# Exploring a minibinder for a glyoxalase-related protein

The starting design is a 66-residue minibinder with three helices, the first two of which rest against a glyoxalase-related protein domain-containing protein from Paracoccaceae. All structures and binding effects here are model predictions, and experiments might show something different.

Target sequence: MTVKTVKEAKAQAKRLADAMARAGNPVALSKAYELNAQAAGYADWNTMAAALKRPEAQGLALGDTVRGRYLGHPVTGRIHALRRKGAAHIDIEIALDEPVDVVESKAFSSLRRRVRATIGADGRSIGRRSDGVAHLELD

Starting binder sequence: QSSRPLTRKEKAMAMALFRFAVEVIGGLDPRVLERTFRRMLRNLGITSAAQQERFLDAGWRALEEQ

Predicted complex (target, then binder):
């Protein structure tokens, strides 16, 4: 079972500690964290925890191509920046393959080449239009 | 004598640790699993290759019996 967050990894390690205690071999929780890291292929817990804090553990990586909708317009681009924001959110910046005109008007246009948003686990931004639709929705 | 039979508690530990390693790795590739398990054993102070082999045998047997 592959964990994606430090919280999940700690819960997994606690299950090991509980299983070892039931088997008559109790270990300190800190030891269970280290054993979990060893099982996951890391040298130690600090290394594993650092790796899990990187945005790449969420299935998104710098330079990845993403598709979606921005303010109702279909967009495609590459991830230019990623940063974890709290336990459940990611700040993302997408460099668009083609600029998008975010104004539906014959009189003028407003072209965007980059899109920034804070997204949750469902790939939808917390920022929303007045009709409730997320400003950014990744496919 | 560095290669002695495992105690009942050591066998139970081997079974719990080995099953956990399988769960985390998500597979039964012997090269990956045995390398990983030996690293876990070293972390617990079990550093003799002969003793590690006895723990590995217990781990594999536990999987075969289940």
């Amino acid at each position: 079972m592959t964990v994606k967050t430090v919280k999940e990894a700690k819960a997994q390690a606690k299950r090991l500690a509980d299983a070892m205690a039931r088997a008559g071999n109790p270990v300190a929780l800190s030891k269970a964290y280290e054993l979990n890291a060893q099982a996951a292929g890391y040298a130690d817990w600090n290394t594993m925890a650092a790796a899990l804090k990187r945005p790449e553990a969420q299935g998104l990586a710098l330079g990845d191509t993403v598709r979606g909708r921005y303010l109702g317009h279909p967009v495609t681009g590459r991830i230019h920046a990623l940063r974890r924001k709290g336990a459940a959110h990611i700040d993302i910046e997408i460099a668009l393959d083609e600029p998008v005109d975010v104004v539906e008007s014959k009189a003028f246009s407003s072209l965007r080449r980059r899109v920034r948003a804070t997204i949750g686990a469902d790939g939808r931004s917390i920022g929303r239009r007045s009709d409730g639709v997320a400003h950014l929705e990744l496919d | 004598q560095s290669s002695r039979p495992l105690t009942r508690k050591e066998k139970a530990m081997a079974m719990a640790l080995f099953r956990f390693a399988v769960e985390v790795i998500g597979g039964l590739d012997p090269r990956v699993l045995e390398r990983t398990f030996r690293r876990m054993l070293r972390n617990l102070g079990i550093t003799s290759a002969a003793q590690q082999e006895r723990f590995l045998d217990a781990g594999w047997r536990a999987l075969e019996e289940q």

On binder helix 1, Met13 and Leu17 lie against target Met20, Phe20 sits among target Gln12, Leu16, Asn36 and Ala39, and Val24 covers target Ala39 and Ala40. On helix 2, Met40 and Leu44 meet target Leu35.

Each mutant is built from and compared with the template, the best design so far. Residues belong to the binder unless marked as the target's.

## Tyrosine in place of Phe20, isoleucine in place of Glu23

How does helix 1 take an added hydroxyl and a lost charge? The pair is predicted to be strongly deleterious, with no reliable binding pose. The hydroxyl may crowd the space around Phe20, and isoleucine cannot keep Glu23's salt bridge to target Arg15.

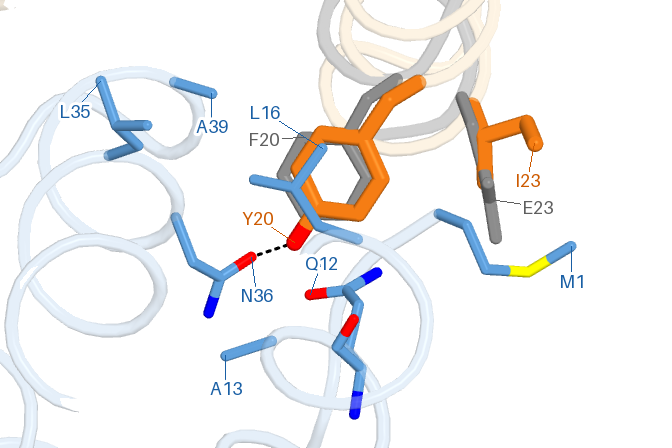
Tyr20 and Ile23 near target Met1, Gln12, Leu16 and Asn36, with old side chains gray, new ones orange and target residues blue. These views use one predicted model apiece and draw its polar contacts as dashes; the text goes by what most predictions agree on, which may be fewer bonds.

## Proline in place of Leu17, phenylalanine in place of Leu44

What follows when a leucine on each contacting helix becomes a ring? The predicted effect is severely deleterious, and the binder's placement becomes uncertain. Proline may distort helix 1 where Leu17 meets target Met20, while phenylalanine may fit poorly against target Lys31 and Leu35.

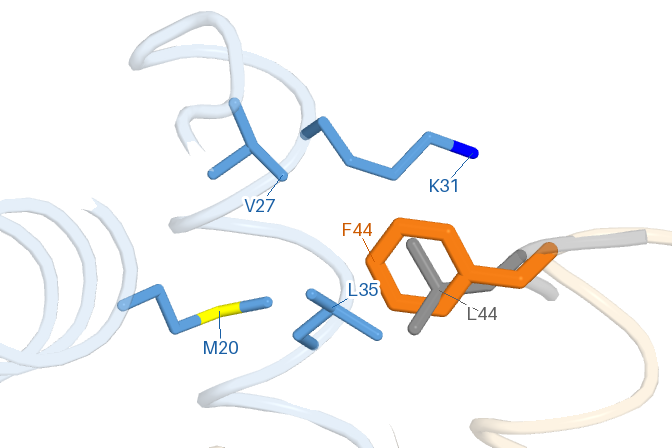
Phe44 with target Met20, Val27, Lys31 and Leu35.

## Arginine in place of Lys9, alanine in place of Val24, arginine in place of Leu44, asparagine in place of Ser48

How do changes across both helices and a loop combine? They are predicted to be highly deleterious, leaving no dependable pose. Shrinking Val24 and charging Leu44 plausibly weaken the packing on target Ala39, Ala40 and Leu35. Lys9 meets target Asn25 through a backbone hydrogen bond, and Ser48 has no lasting contact to lose.

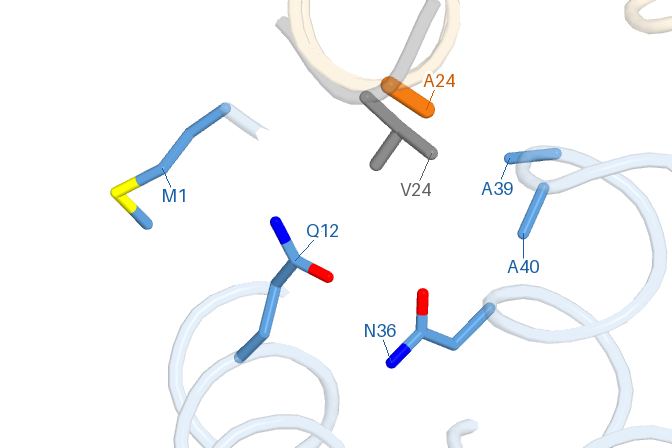
Ala24, overlaid on the template's pose, with target Gln12, Ala39 and Ala40.

## Phenylalanine in place of Leu17, tryptophan in place of Phe20, glutamine in place of Glu23, tyrosine in place of Leu44

What does more aromatic bulk do, alongside a neutralized acid? This mutant is predicted to be strongly deleterious and has no convincing pose. The larger side chains may overfill spaces beside target Met20, Leu16 and Leu35, and glutamine cannot form the salt bridge to target Arg15.

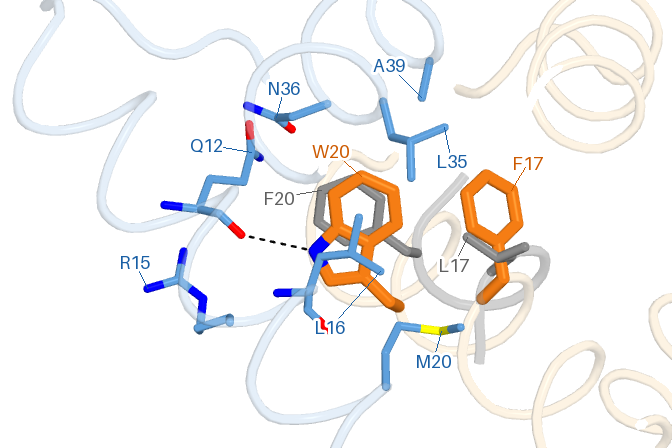
Trp20 and Phe17 with target Gln12, Leu16, Met20 and Asn36.

## Phenylalanine in place of Met13, arginine in place of Phe20

What if helix 1 gains a ring at one position and trades one for a charge at another? A heavily deleterious effect is predicted, without a trustworthy pose. Arginine may be hard to bury beside target Leu16, and phenylalanine may adapt to target Met20 less readily than flexible methionine.

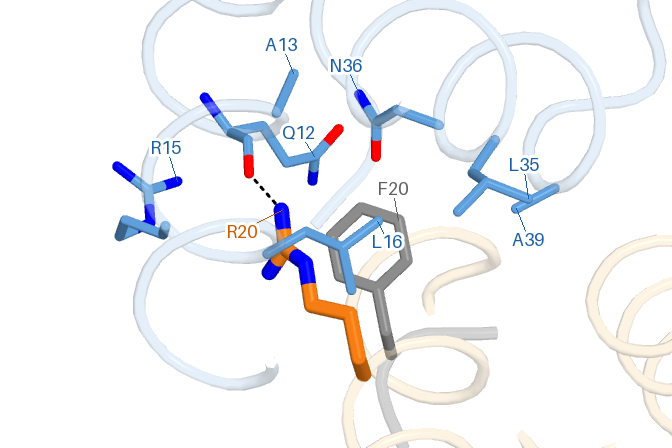
Arg20 with target Gln12, Arg15, Leu16 and Asn36.

## Alanine in place of Val24, phenylalanine in place of Arg39

How does a smaller residue on helix 1 pair with an aromatic on helix 2? The combination is predicted to be very deleterious, and no clear pose emerges. Alanine offers target Ala39 and Ala40 less surface, though replacing Arg39 beside target Gln38 could also matter.

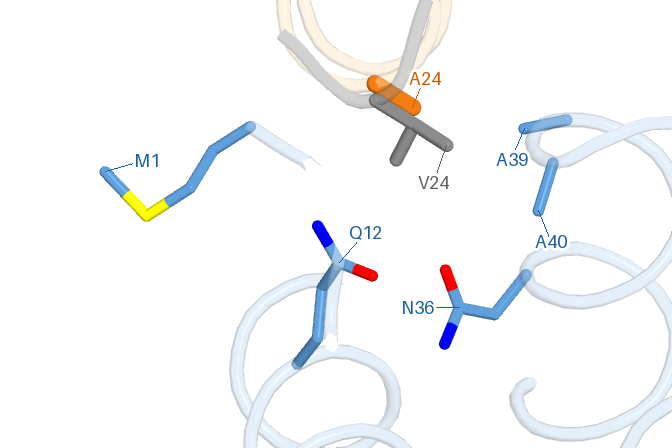
Ala24 with target Met1, Gln12, Ala39 and Ala40.

## Arginine in place of Lys9, histidine in place of Phe20

How does helix 1 respond to a different base and a polar ring? The pair is predicted to be beneficial, and this mutant becomes the template.

His20 keeps the packing on target Gln12 and Leu16, gives up target Ala39, and hydrogen-bonds to target Asn36. A compact ring with polar nitrogens seems to suit this partly polar site. Arg9 retains the bond to target Asn25 and adds one to the backbone of target Gly24, so either replacement could be responsible. The gain comes despite Glu23 losing its salt bridge.

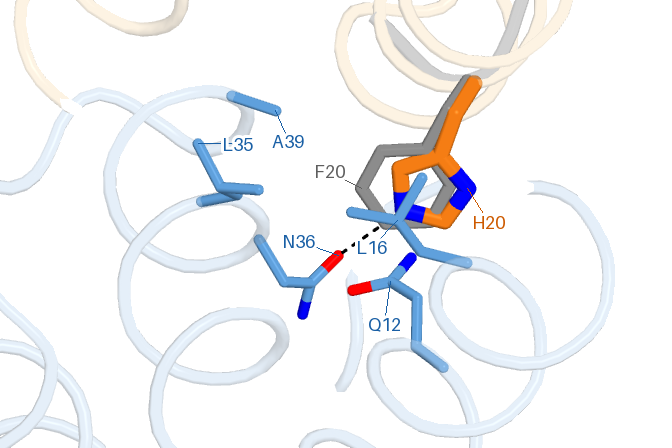
His20 with target Gln12, Leu16 and Asn36.

## Asparagine in place of Arg9, tyrosine in place of Met13

What comes of a shorter side chain and a bulkier neighbor early in helix 1? The result is predicted to be strongly deleterious. Asn9 only grazes the target, losing the hydrogen bonds to target Gly24 and Asn25, while Tyr13 keeps methionine's partners, target Met20 and Asn25. Lost reach is a plausible cause, and the return of Glu23's salt bridge does not compensate.

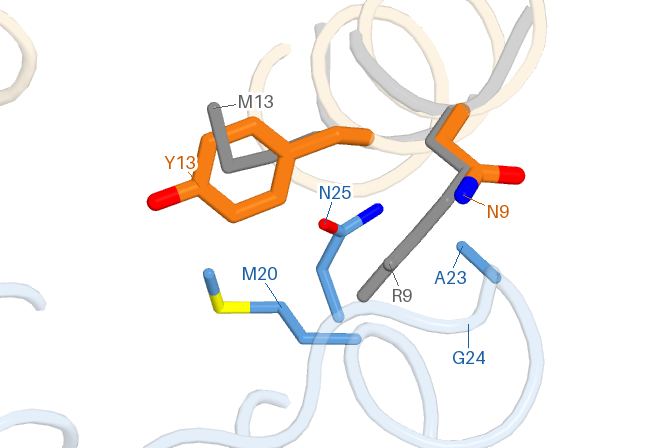
Tyr13 and Asn9 with target Met20, Ala23, Gly24 and Asn25.

## Arginine in place of Ile25, proline in place of Gly26, isoleucine in place of Thr36, valine in place of Leu63

What happens when the loop after helix 1 changes along with helices 2 and 3? These replacements are predicted to be beneficial, and all carry forward into the new template.

Where Ile25 hardly meets the target, Arg25 hydrogen-bonds to the backbones of target Ala40, Leu62 and Gly63 and forms a salt bridge with target Asp64. Ile36 keeps threonine's contact with target Ala39 and adds nonpolar packing on target Leu62, which Val32 now also reaches. Pro26 only brushes the target but may stiffen the loop, and Val63 makes no lasting contact. The wider interface probably helps, though no replacement is tested alone.

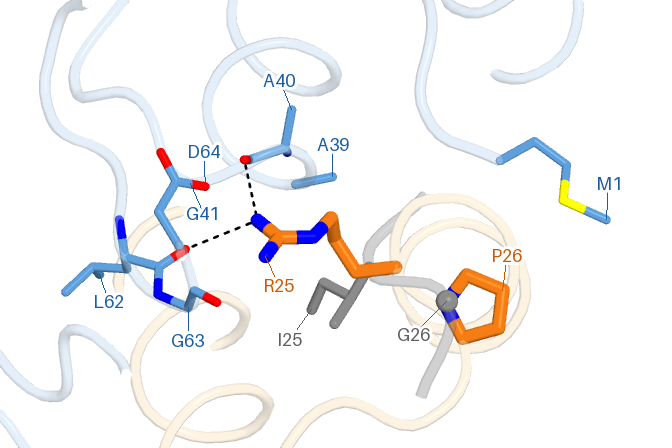
Arg25 and Pro26 near target Ala40, Leu62, Gly63 and Asp64, with the old binder overlaid on the new pose.

## Leucine in place of Ala21, glutamine in place of Arg25, serine in place of Asp29, alanine in place of Glu65

What does removing charges do when helix 1 also gains bulk? The predicted effect is neutral, so the template stays. Gln25 loses the salt bridge but hydrogen-bonds to the backbones of target Ala39 and Ala40. Leu21 leans more fully on target Ala39, perhaps offsetting the loss. Positions 29 and 65 remain outside the interface.

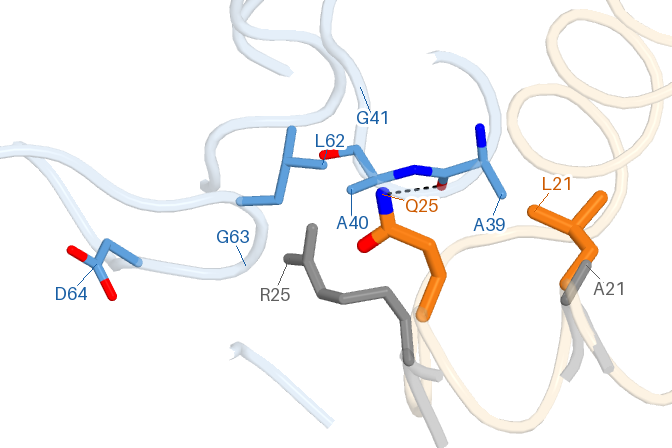
Gln25 and Leu21 with target Ala39, Ala40 and Asp64.

## Serine in place of His20, tyrosine in place of Pro26

What if a ring leaves helix 1 and a larger one enters the loop? This is predicted to be sharply deleterious, with no credible pose. Serine is probably too small to pack on target Gln12 and Leu16 while reaching target Asn36. Losing proline beside target Met1 may also loosen the loop.

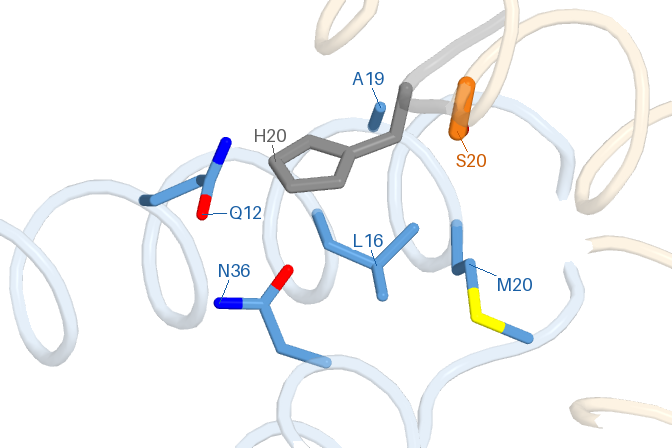
Ser20 with target Gln12, Leu16 and Asn36.

## Valine in place of Ala21, phenylalanine in place of Val24, tyrosine in place of Arg35, threonine in place of Met40

How does the interface respond to redistributed bulk? The mutant is predicted to be strongly deleterious. Val21 settles on target Ala39 and Phe24 extends to target Val3 and Met48, but Thr40 scarcely reaches target Leu35. Tyr35 trades a backbone hydrogen bond with target His80 for packing on target Leu62 and Ala81. Leu17 also leaves target Met20, suggesting that the new contacts come at the expense of overall fit.

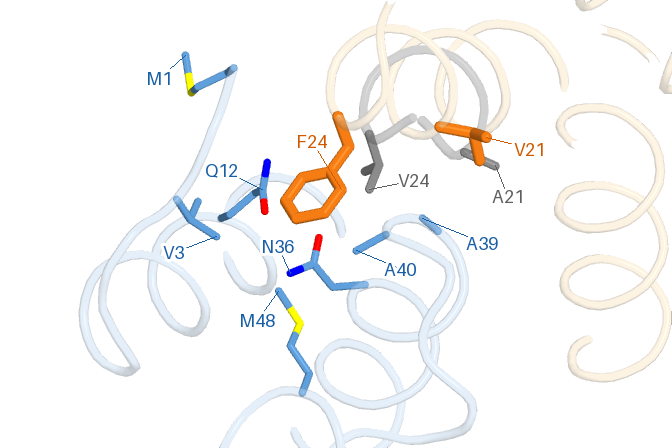
Phe24 and Val21 with target Val3, Ala39, Ala40 and Met48.

## Serine in place of Ala12, leucine in place of Ala21, methionine in place of Arg25, asparagine in place of Arg39

What results from exchanging two alanines and two arginines? The set is predicted to be deleterious. Met25 packs on target Ala40 and His89 without arginine's hydrogen bonds or salt bridge, and Asn39 loses target Leu62. Ser12 still meets target Ala23, and Leu21 rests on target Ala39. Since Leu21 is tolerated alongside Gln25, the missing loop hydrogen bonds are a reasonable suspect.

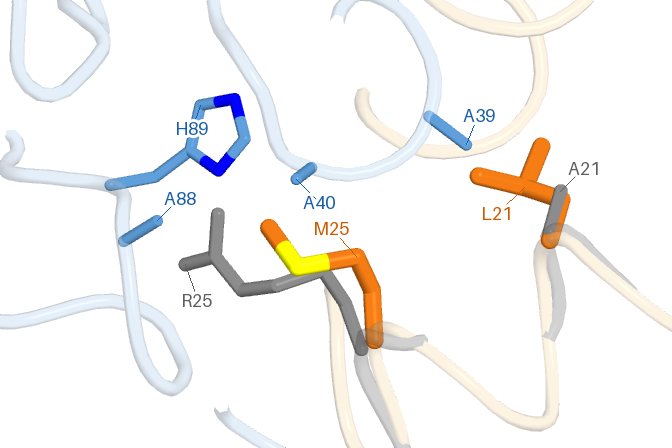
Met25 and Leu21 near target Ala39, Ala40 and His89, with the old binder overlaid on the new pose.

## Leucine in place of Ala21, glutamine in place of Arg25, glutamate in place of Leu28, glutamate in place of Arg61

How do Leu21 and Gln25 fare with acids in the loop and helix 3? Together they are predicted to be neutral, leaving the template unchanged. Glu28 gives up leucine's contact with target Gly63, and position 61 stays clear of the target. Gln25's bond to the backbone of target Ala39 and Leu21's packing there may again make up for the losses.

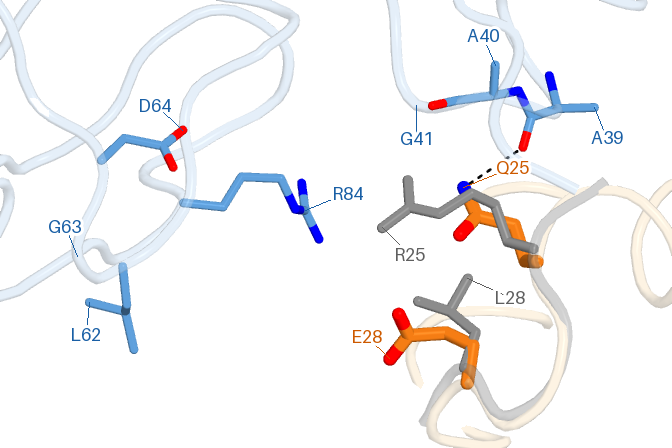
Gln25 and Glu28 with target Ala39, Gly63, Asp64 and Arg84.

## Leucine in place of Arg31, lysine in place of Arg39, serine in place of Asn43, isoleucine in place of Leu44

What do replacements along helix 2 achieve? Their predicted effect is neutral, and they are not kept. Leu31 removes a positive charge near target Arg114, while Lys39 shifts from target Leu62 to target Gln38. Ser43 retains hydrogen bonds to target Lys31 and Gln38 but loses asparagine's packing, and Ile44 still meets target Leu35. Reduced repulsion may balance reduced packing.

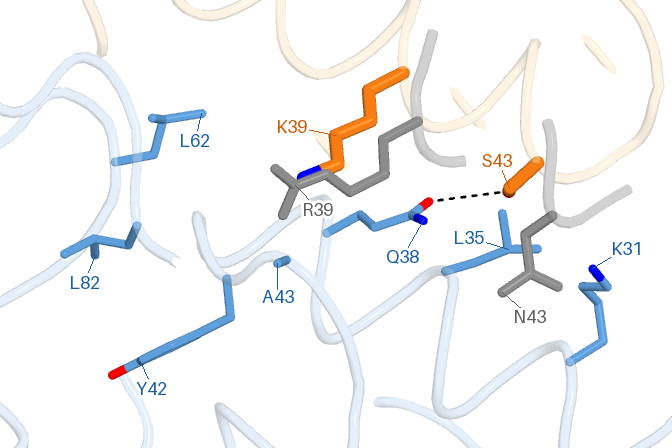
Ser43 and Lys39 with target Lys31, Leu35, Gln38 and Leu62.

## Asparagine in place of Val24, isoleucine in place of Arg25, isoleucine in place of Val32, aspartate in place of Met40

What if polar and nonpolar character move around the interface? The prediction is severely deleterious, with the pose unresolved. Asn24 and Asp40 put polar groups where nonpolar side chains cover target Ala39 and Leu35, probably at a cost in desolvation. Ile25 cannot supply arginine's side-chain bonds, and Ile32 adds bulk beside target Leu62.

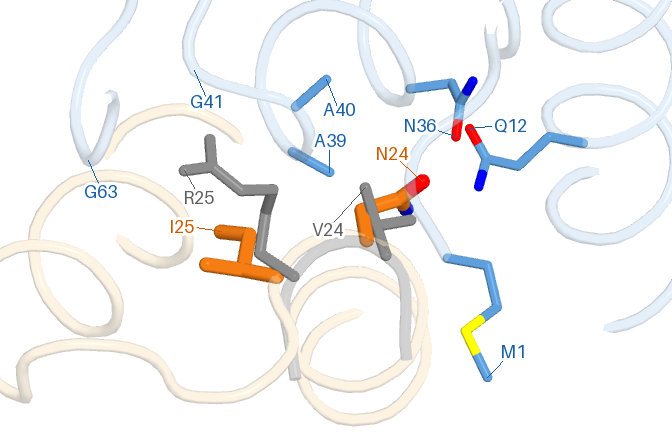
Ile25 and Asn24, overlaid on the template's pose, with target Ala39, Ala40 and Gly63.

## Tyrosine in place of Ala12, isoleucine in place of Ala21

What does enlarging two alanines on helix 1 do? It is predicted to be deleterious. Tyr12 still meets only target Ala23, and Ile21 packs on target Ala39. Meanwhile, Val24 loses target Ala39 and Leu17 loses target Leu16, so the bulk may shift the helix.

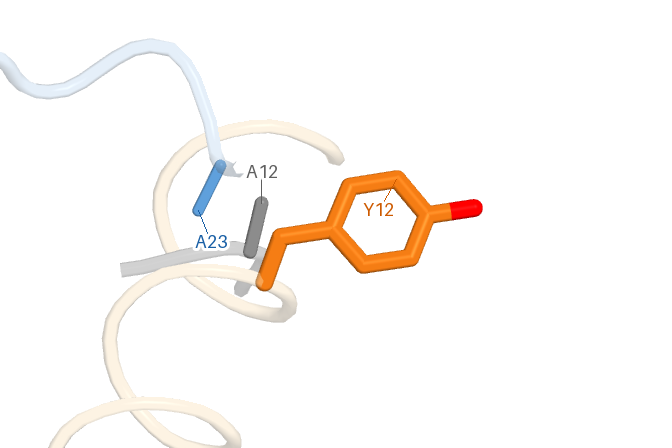
Tyr12 with target Ala23.

## Lysine in place of Val24, leucine in place of Met40

How does a charge on helix 1 combine with a branched residue on helix 2? The pair is predicted to be strongly deleterious, yielding no reliable pose. Lysine seems poorly suited to valine's seat on target Ala39 and Ala40, though leucine may also fit target Leu35 less well than methionine.

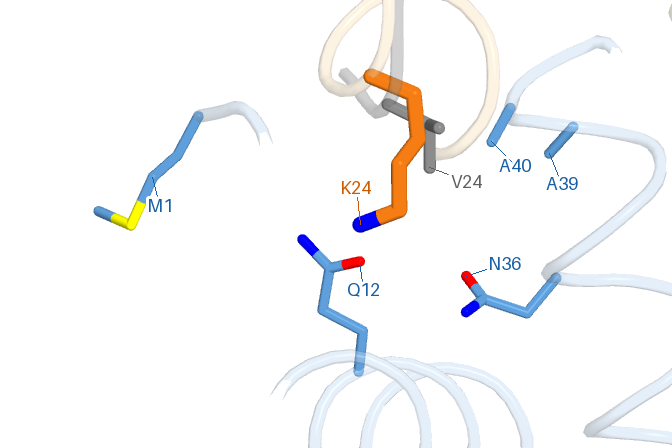
Lys24 with target Met1, Gln12, Ala39 and Ala40.

## What the predictions favor

The best design overall carries Arg9, His20, Arg25, Pro26, Ile36 and Val63. It is predicted to bind far better than the starting design, with a confidently modelled interface.

Final binder sequence: QSSRPLTRREKAMAMALFRHAVEVRPGLDPRVLERIFRRMLRNLGITSAAQQERFLDAGWRAVEEQ

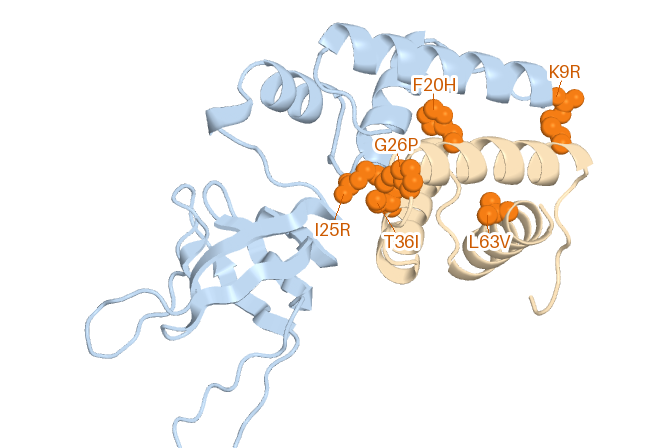
The final complex, with the target pale blue, the binder pale orange and side chains that differ from the start as orange spheres.

Because replacements always come in groups, preferences at single positions are inferences. On helix 1, the predictions favor a long basic residue at position 9 near target Asn25, alanine at 12, and methionine and leucine at 13 and 17 against target Met20. Position 20 suits a compact ring, particularly histidine, which packs on target Leu16 and bonds to target Asn36. Valine suits position 24, where every mutant with another residue fares much worse.

Loop position 25 favors a long hydrogen-bond donor for the backbone around target Ala40. Arginine also reaches target Asp64, but the neutral glutamine mutants suggest that this salt bridge is dispensable. On helix 2, nonpolar side chains at 32, 36, 40 and 44 cover target Leu62, Ala39 and Leu35, while a polar residue at 43 bonds to target Lys31 and Gln38.

The predictions argue against proline within helix 1, larger rings or a very small residue at 20, charges at 24, 40 or 44, and aromatic bulk at 12, 24 or 44.